Engineer: What is the starting design, and how does it sit? The target is TusC, a sulfurtransferase complex subunit from a Porticoccaceae bacterium.

Target: MTNTTHSGGPEPTDTSPEKNILLLCRSAPYGGALARETLETALAAGAMGYSVSLLFLDEGVWQLLDNQKPIAIHTKNHQAMLGALPLYEVDKLFVERSSLTQRQLNKRDINPGVTVLDTTEIKGLFQSSDCILSF

Starting minibinder: SEKEEEIELLQEAVDALQNGDDDAFDAVGKYLDKFPENNEPLKRHLERQVEYSPDPRSNSGKVILFILQDQLEKLKNQ

The predicted pose of the binder on its target:
Amino acid sequence: MTNTTHSGGPEPTDTSPEKNILLLCRSAPYGGALARETLETALAAGAMGYSVSLLFLDEGVWQLLDNQKPIAIHTKNHQAMLGALPLYEVDKLFVERSSLTQRQLNKRDINPGVTVLDTTEIKGLFQSSDCILSF
Amino acid sequence: SEKEEEIELLQEAVDALQNGDDDAFDAVGKYLDKFPENNEPLKRHLERQVEYSPDPRSNSGKVILFILQDQLEKLKNQ
């Protein structure tokens, strides 16, 4: 079988990478391994070529606190992992607006690079995902 | 053939995960050890998962299942 060589490298097919995985990050960064497990799972799936989105909601929004917030003192290692996600091709990070407002948080309080979504936008995100798993 | 063997091992891993078998990660590991090409990130993830939270029925296990099911479907359609 012949190798094909083109300017600009190999040509992707229409089917690759086509699967979308949405991980719902509902756990605070302490008290268990779920928050870390979510990020490790996202990294592995992204590295395998899947489109991975993370949606932070409920208690998961506490994972997104800027290191300068007093209650984030024990999230330093978690924050470093979040900041590294784009380097591993996991760069679709979202947060539910209502989860922020219920906790008196806004976009200034959380990591940069996280897109705030309302209910309609989240519905669209669910509808476009091939696999949705809650952590 | 090698393709038939790959399908067989991959199917065994998928079945073990779907059934919620306590040793499903052993079946996944067997597949990944035999057919490591292009699976290195998943193999490293499995190794960490087994170390920290070895429950194959966890949400990480369900993501592994989704990935392996996708691989199985693609392999069968070659």

Analyst: All structures and outcomes here are model predictions, untested by experiment. On binder helix 3, Pro41 and Leu42 meet target Met48, while His45 and Gln49 lie along the target helix bearing Glu37, Glu40 and Thr41. Binder helix 4 stretches from Asn59, beside target Phe135, through Val63, Phe66 and Ile67 to Asp70, beside target Tyr50.

Engineer: Binder Asn59 hydrogen-bonds to the backbone of target Ser134 and touches Phe135. What does Asn59 to Pro do?

Analyst: Computed binding goes up, and this candidate becomes the baseline. Proline gives up the hydrogen bond but rests against both residues. Its rigid ring may steady the start of helix 4.

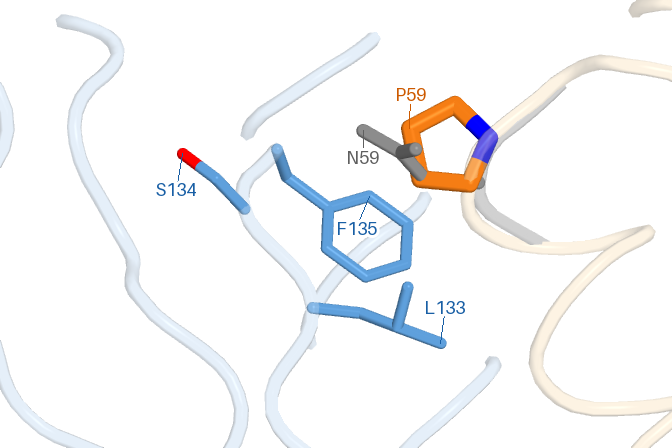
Asn59 to Pro, with the old side chain gray, the new one orange, and target Leu133, Ser134 and Phe135 blue. Only one of the repeated predictions is pictured each time, with dashes for its possible hydrogen bonds; only those that persist from model to model count as bonds in the text.

Engineer: And Ser60 to Tyr? The serine touches target Glu37 and hydrogen-bonds to Thr41.

Analyst: Predicted affinity is much lower, so serine stays. Tyrosine touches Thr41 without that bond, and binder Gln49 switches its hydrogen bond from target Glu37 to Glu40. In this setting, the bulky ring may disturb its neighbours.

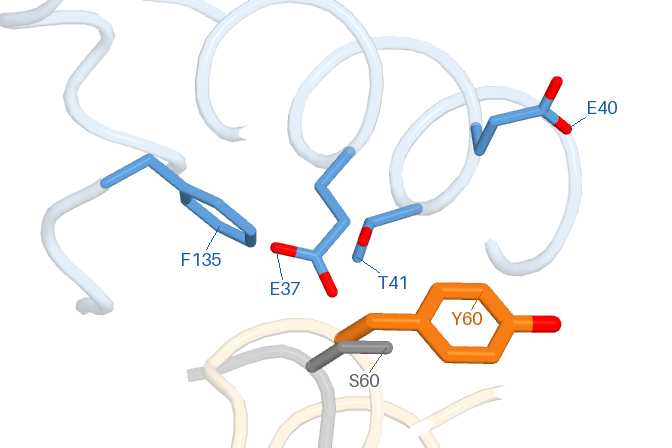
Ser60 to Tyr, with target Glu37, Glu40, Thr41 and Phe135.

Engineer: Binder Lys62 lies against target Leu133. What about Lys62 to Gln?

Analyst: Computed binding is about the same, and lysine remains. Glutamine also reaches Leu133, suggesting that this contact needs no charge.

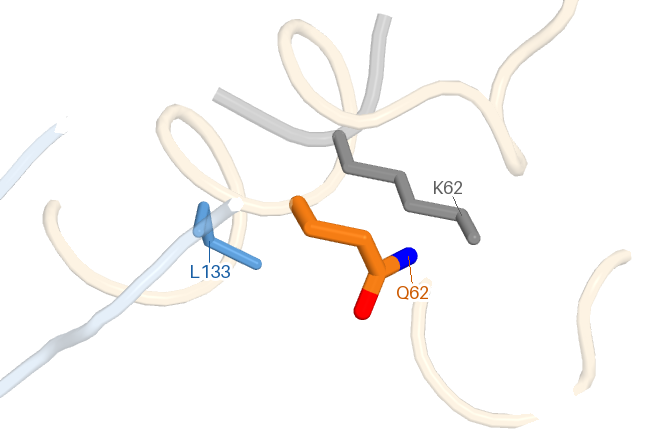
Lys62 to Gln, beside target Leu133.

Engineer: How does Gln49 to Glu fare, given the glutamine's hydrogen bond to target Glu37?

Analyst: Predicted affinity hardly moves, so the baseline stands. Glutamate still touches Glu37 but loses the bond and puts negative charge near both Glu37 and Glu40. The contacts don't explain why this is tolerated.

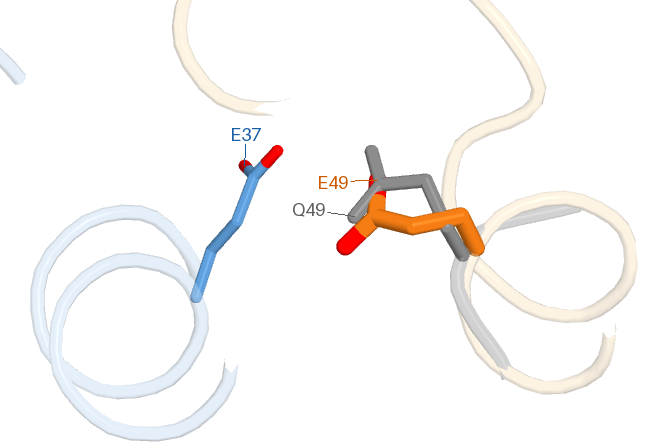
Gln49 to Glu, beside target Glu37.

Engineer: Binder Asp70 touches target Lys19 and hydrogen-bonds to Tyr50. What happens with Asp70 to Pro?

Analyst: The modelled interface deteriorates sharply, and aspartate is kept. Proline makes no lasting target contact and, lacking a backbone amide hydrogen, probably disrupts helix 4 here.

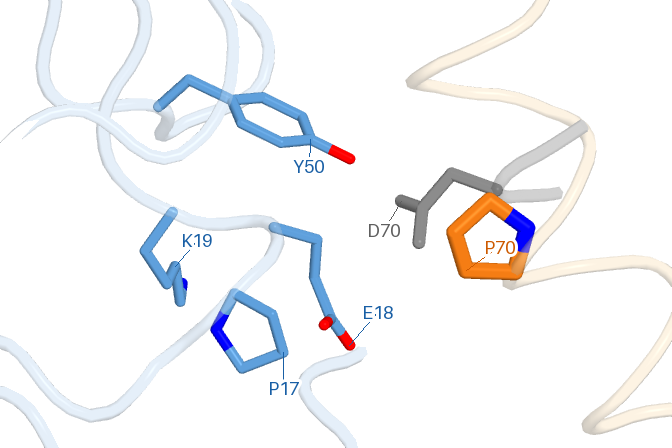
Asp70 to Pro, with target Pro17, Glu18, Lys19 and Tyr50.

Engineer: Asn39, in a binder loop, only grazes target Met48. What of Asn39 to Phe?

Analyst: Computed binding goes down, so the substitution is dropped. The ring does settle against Met48, and binder Gln71 gains a hydrogen bond to target Tyr50. Those gains don't explain the result; perhaps asparagine suits the loop's shape better.

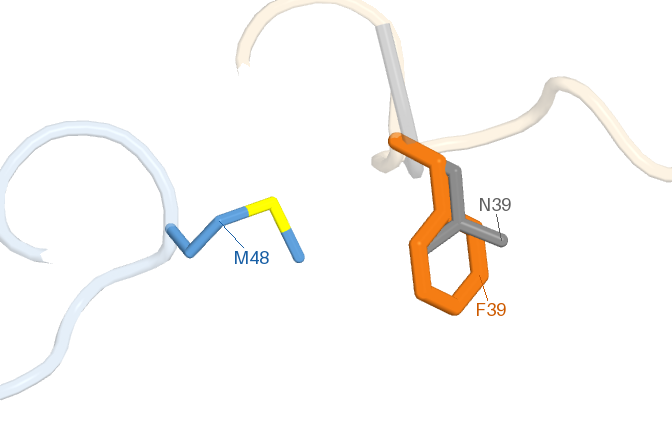
Asn39 to Phe, beside target Met48.

Engineer: Binder Phe66 sits among target Lys19, Ile21, Tyr50, Asp130 and Cys131. What follows from Phe66 to Ser?

Analyst: Predicted affinity is far lower, and phenylalanine stays. No reliable bound arrangement emerges for this candidate. Serine is probably too small and polar to cover that patch.

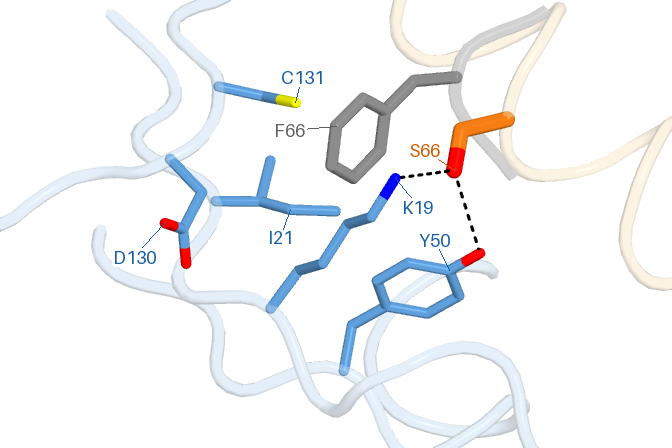
Phe66 to Ser, with target Lys19, Ile21, Tyr50, Asp130 and Cys131.

Engineer: And His45 to Thr? The histidine lies across target Glu40, Thr41 and Ala44.

Analyst: The modelled interface deteriorates, leaving the baseline as it is. Threonine merely brushes Glu40 and Ala44, so its short, branched side chain seems to lack the reach.

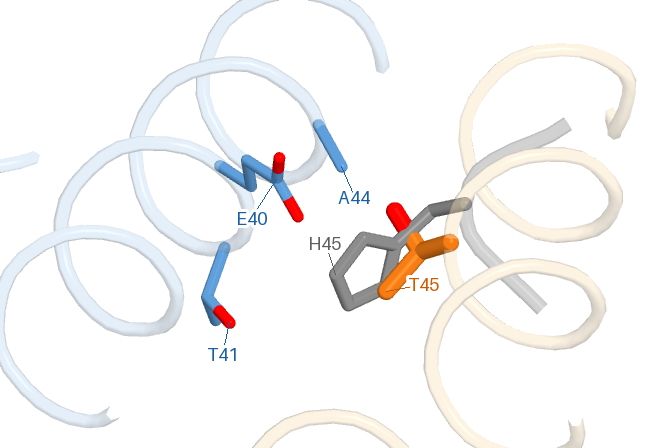
His45 to Thr, with target Glu40, Thr41 and Ala44.

Engineer: What about His45 to Leu, starting from those same contacts?

Analyst: Predicted affinity is higher, and Leu45 joins Pro59 in the baseline. Leucine preserves the contacts, and binder Arg48 gains a salt bridge with target Glu40. Target Glu37 trades a hydrogen bond from binder Gln49 for one from Ser60, but that also happens with threonine. Leucine's nonpolar reach, its preference for helices and the salt bridge are likelier explanations.

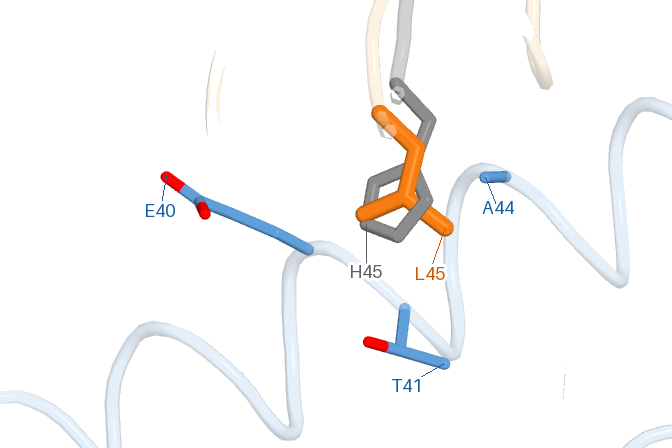
His45 to Leu, with target Glu40, Thr41 and Ala44.

Engineer: Binder Ile67 rests against target Ala45 and Tyr50. What does Ile67 to Lys give?

Analyst: Computed binding goes down, so isoleucine remains. Lysine keeps Tyr50 but exchanges Ala45 for Met48, and contacts shift around binder Leu45, Gln49 and Pro59. A charge on this nonpolar surface may unsettle the whole fit.

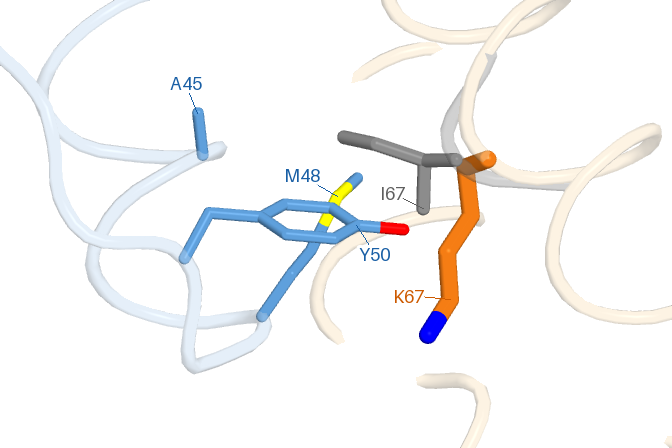
Ile67 to Lys, with target Ala45, Met48 and Tyr50.

Engineer: Binder Ser60 now hydrogen-bonds to target Glu37 and Thr41. How about Ser60 to Ala?

Analyst: There is little change in predicted affinity, and serine is retained. Alanine loses those bonds and touches target Phe135, while binder Phe66 picks up target Tyr50. The bonds appear dispensable, or the new packing offsets them.

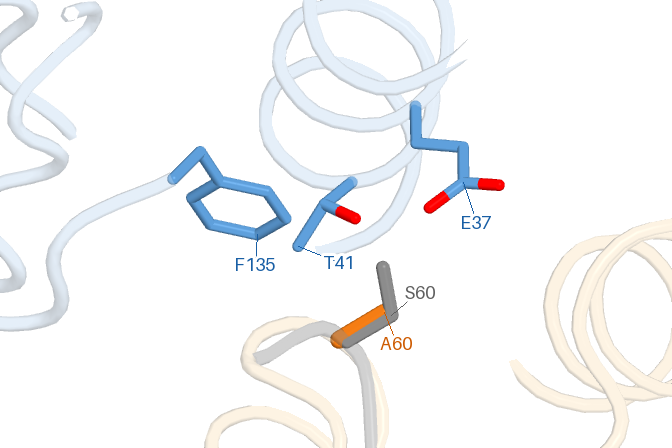
Ser60 to Ala, with target Glu37, Thr41 and Phe135.

Engineer: And Asp70 to Ser, where the aspartate meets target Lys19 and Tyr50?

Analyst: Predicted affinity is lower, so aspartate stays. Serine still touches Tyr50 but loses the hydrogen bond to it and the Lys19 contact. Proline loses these too, suggesting that aspartate's hydrogen bond and its charge near the lysine both help.

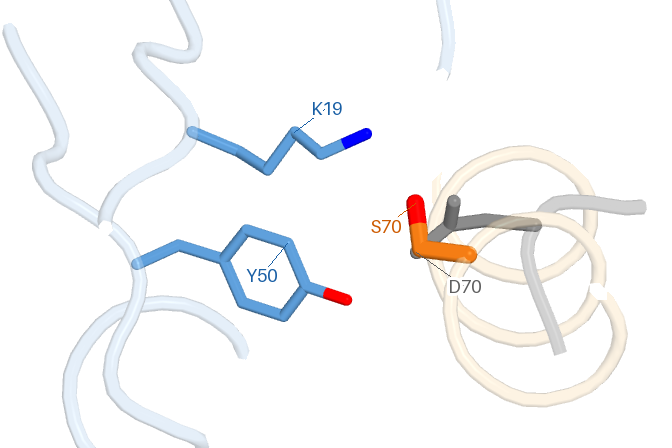
Asp70 to Ser, with target Lys19 and Tyr50.

Engineer: Val28, on binder helix 2, has no persistent target contact. What does Val28 to Ala do?

Analyst: Computed binding holds roughly level, and the substitution is not carried forward. Alanine makes no persistent contact either, which probably explains it, although binder Phe66 again picks up target Tyr50.

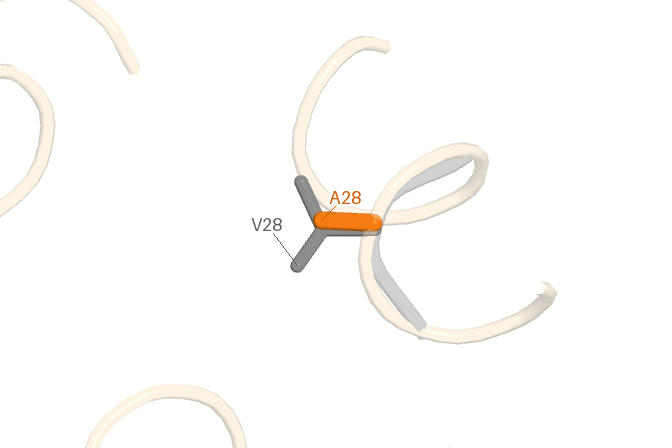
Val28 to Ala, with the old binder laid onto the new pose and no target residue near enough to draw.

Engineer: In this baseline, binder Gln49 touches target Glu37 without a hydrogen bond. What about Gln49 to Asp?

Analyst: The modelled interface deteriorates, so glutamine is kept. Aspartate loses steady contact, and binder Ser60 loses its backbone hydrogen bond to Glu37. Since glutamate is tolerated, albeit in the earlier baseline, shorter reach or poorer helix formation may matter more than charge alone.

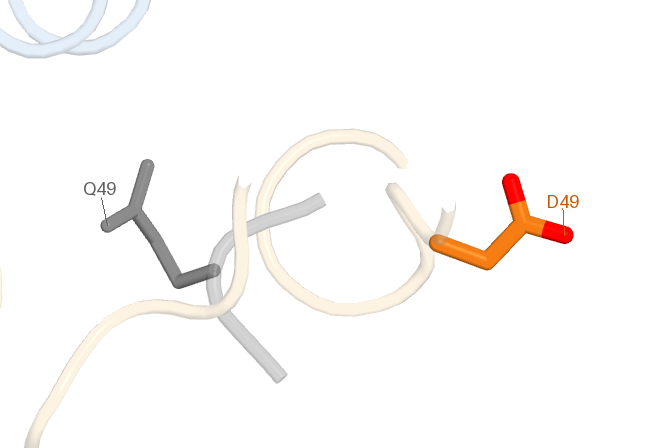
Gln49 to Asp, with the old binder laid onto the new pose and no target residue near enough to draw.

Engineer: Binder Phe66 currently contacts target Lys19, Ile21, Asp130 and Cys131. How does Phe66 to Glu fare?

Analyst: Computed binding goes down, and the candidate is set aside. Glutamate forms a salt bridge with Lys19 and keeps Cys131, but loses Ile21 and Asp130. The charge pair apparently cannot replace the ring's broad packing.

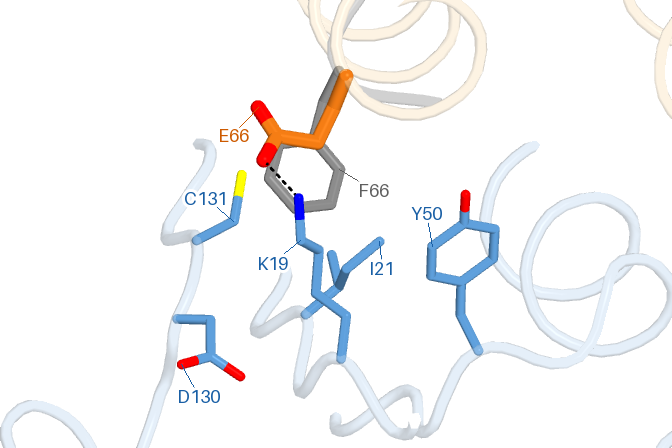
Phe66 to Glu, with target Lys19, Ile21, Tyr50, Asp130 and Cys131.

Engineer: What about Ser60 to Tyr with Leu45 present, where the serine bonds to target Glu37 and Thr41?

Analyst: Predicted affinity is essentially unchanged, so serine stays. Tyrosine keeps the backbone hydrogen bond to Glu37 and lies against Glu37, Thr41 and Phe135. The two tyrosine candidates differ only at binder position 45, so leucine there seems to accommodate the ring better than histidine does.

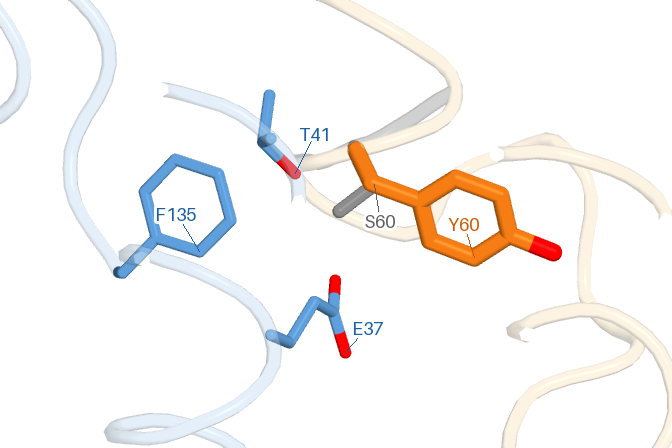
Ser60 to Tyr, with target Glu37, Thr41 and Phe135.

Engineer: Which design is best overall?

Analyst: The one combining Asn59 to Pro and His45 to Leu. Its predicted affinity is higher than the starting design's, and its interface is modelled with confidence.

Final design: SEKEEEIELLQEAVDALQNGDDDAFDAVGKYLDKFPENNEPLKRLLERQVEYSPDPRSPSGKVILFILQDQLEKLKNQ

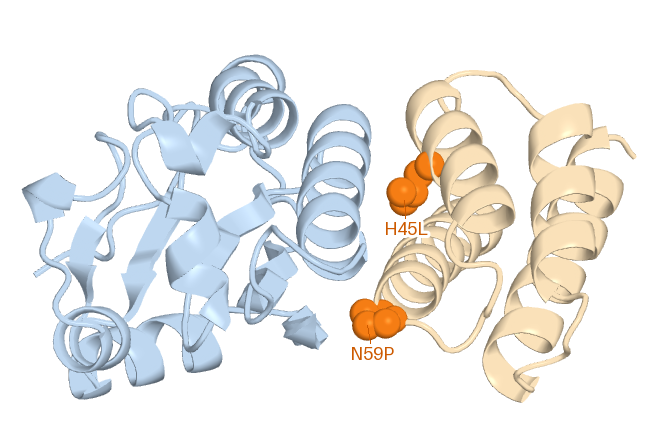
The final complex, with the target pale blue, the binder pale orange and the changed side chains, Leu45 and Pro59, as orange spheres.

Engineer: What does this target want from a binder?

Analyst: The predictions favor nonpolar packing with polar contacts at its edges. On helix 4, that means a large hydrophobic ring at 66 against target Ile21 and Cys131, a nonpolar residue at 67 by target Ala45, aspartate at 70 by target Lys19 and Tyr50, and proline at 59 by target Phe135. On helix 3, they favor leucine at 45 over target Thr41 and Ala44. Binder Pro41, Leu42, Arg48 and Val63 also make contacts, though no candidate tests them.

Binder position 62 tolerates glutamine, and 60 accepts alanine or tyrosine alongside Leu45. The predictions argue against serine or glutamate at 66, lysine at 67, proline or serine at 70, threonine at 45, aspartate at 49, phenylalanine at 39, and pairing Tyr60 with His45.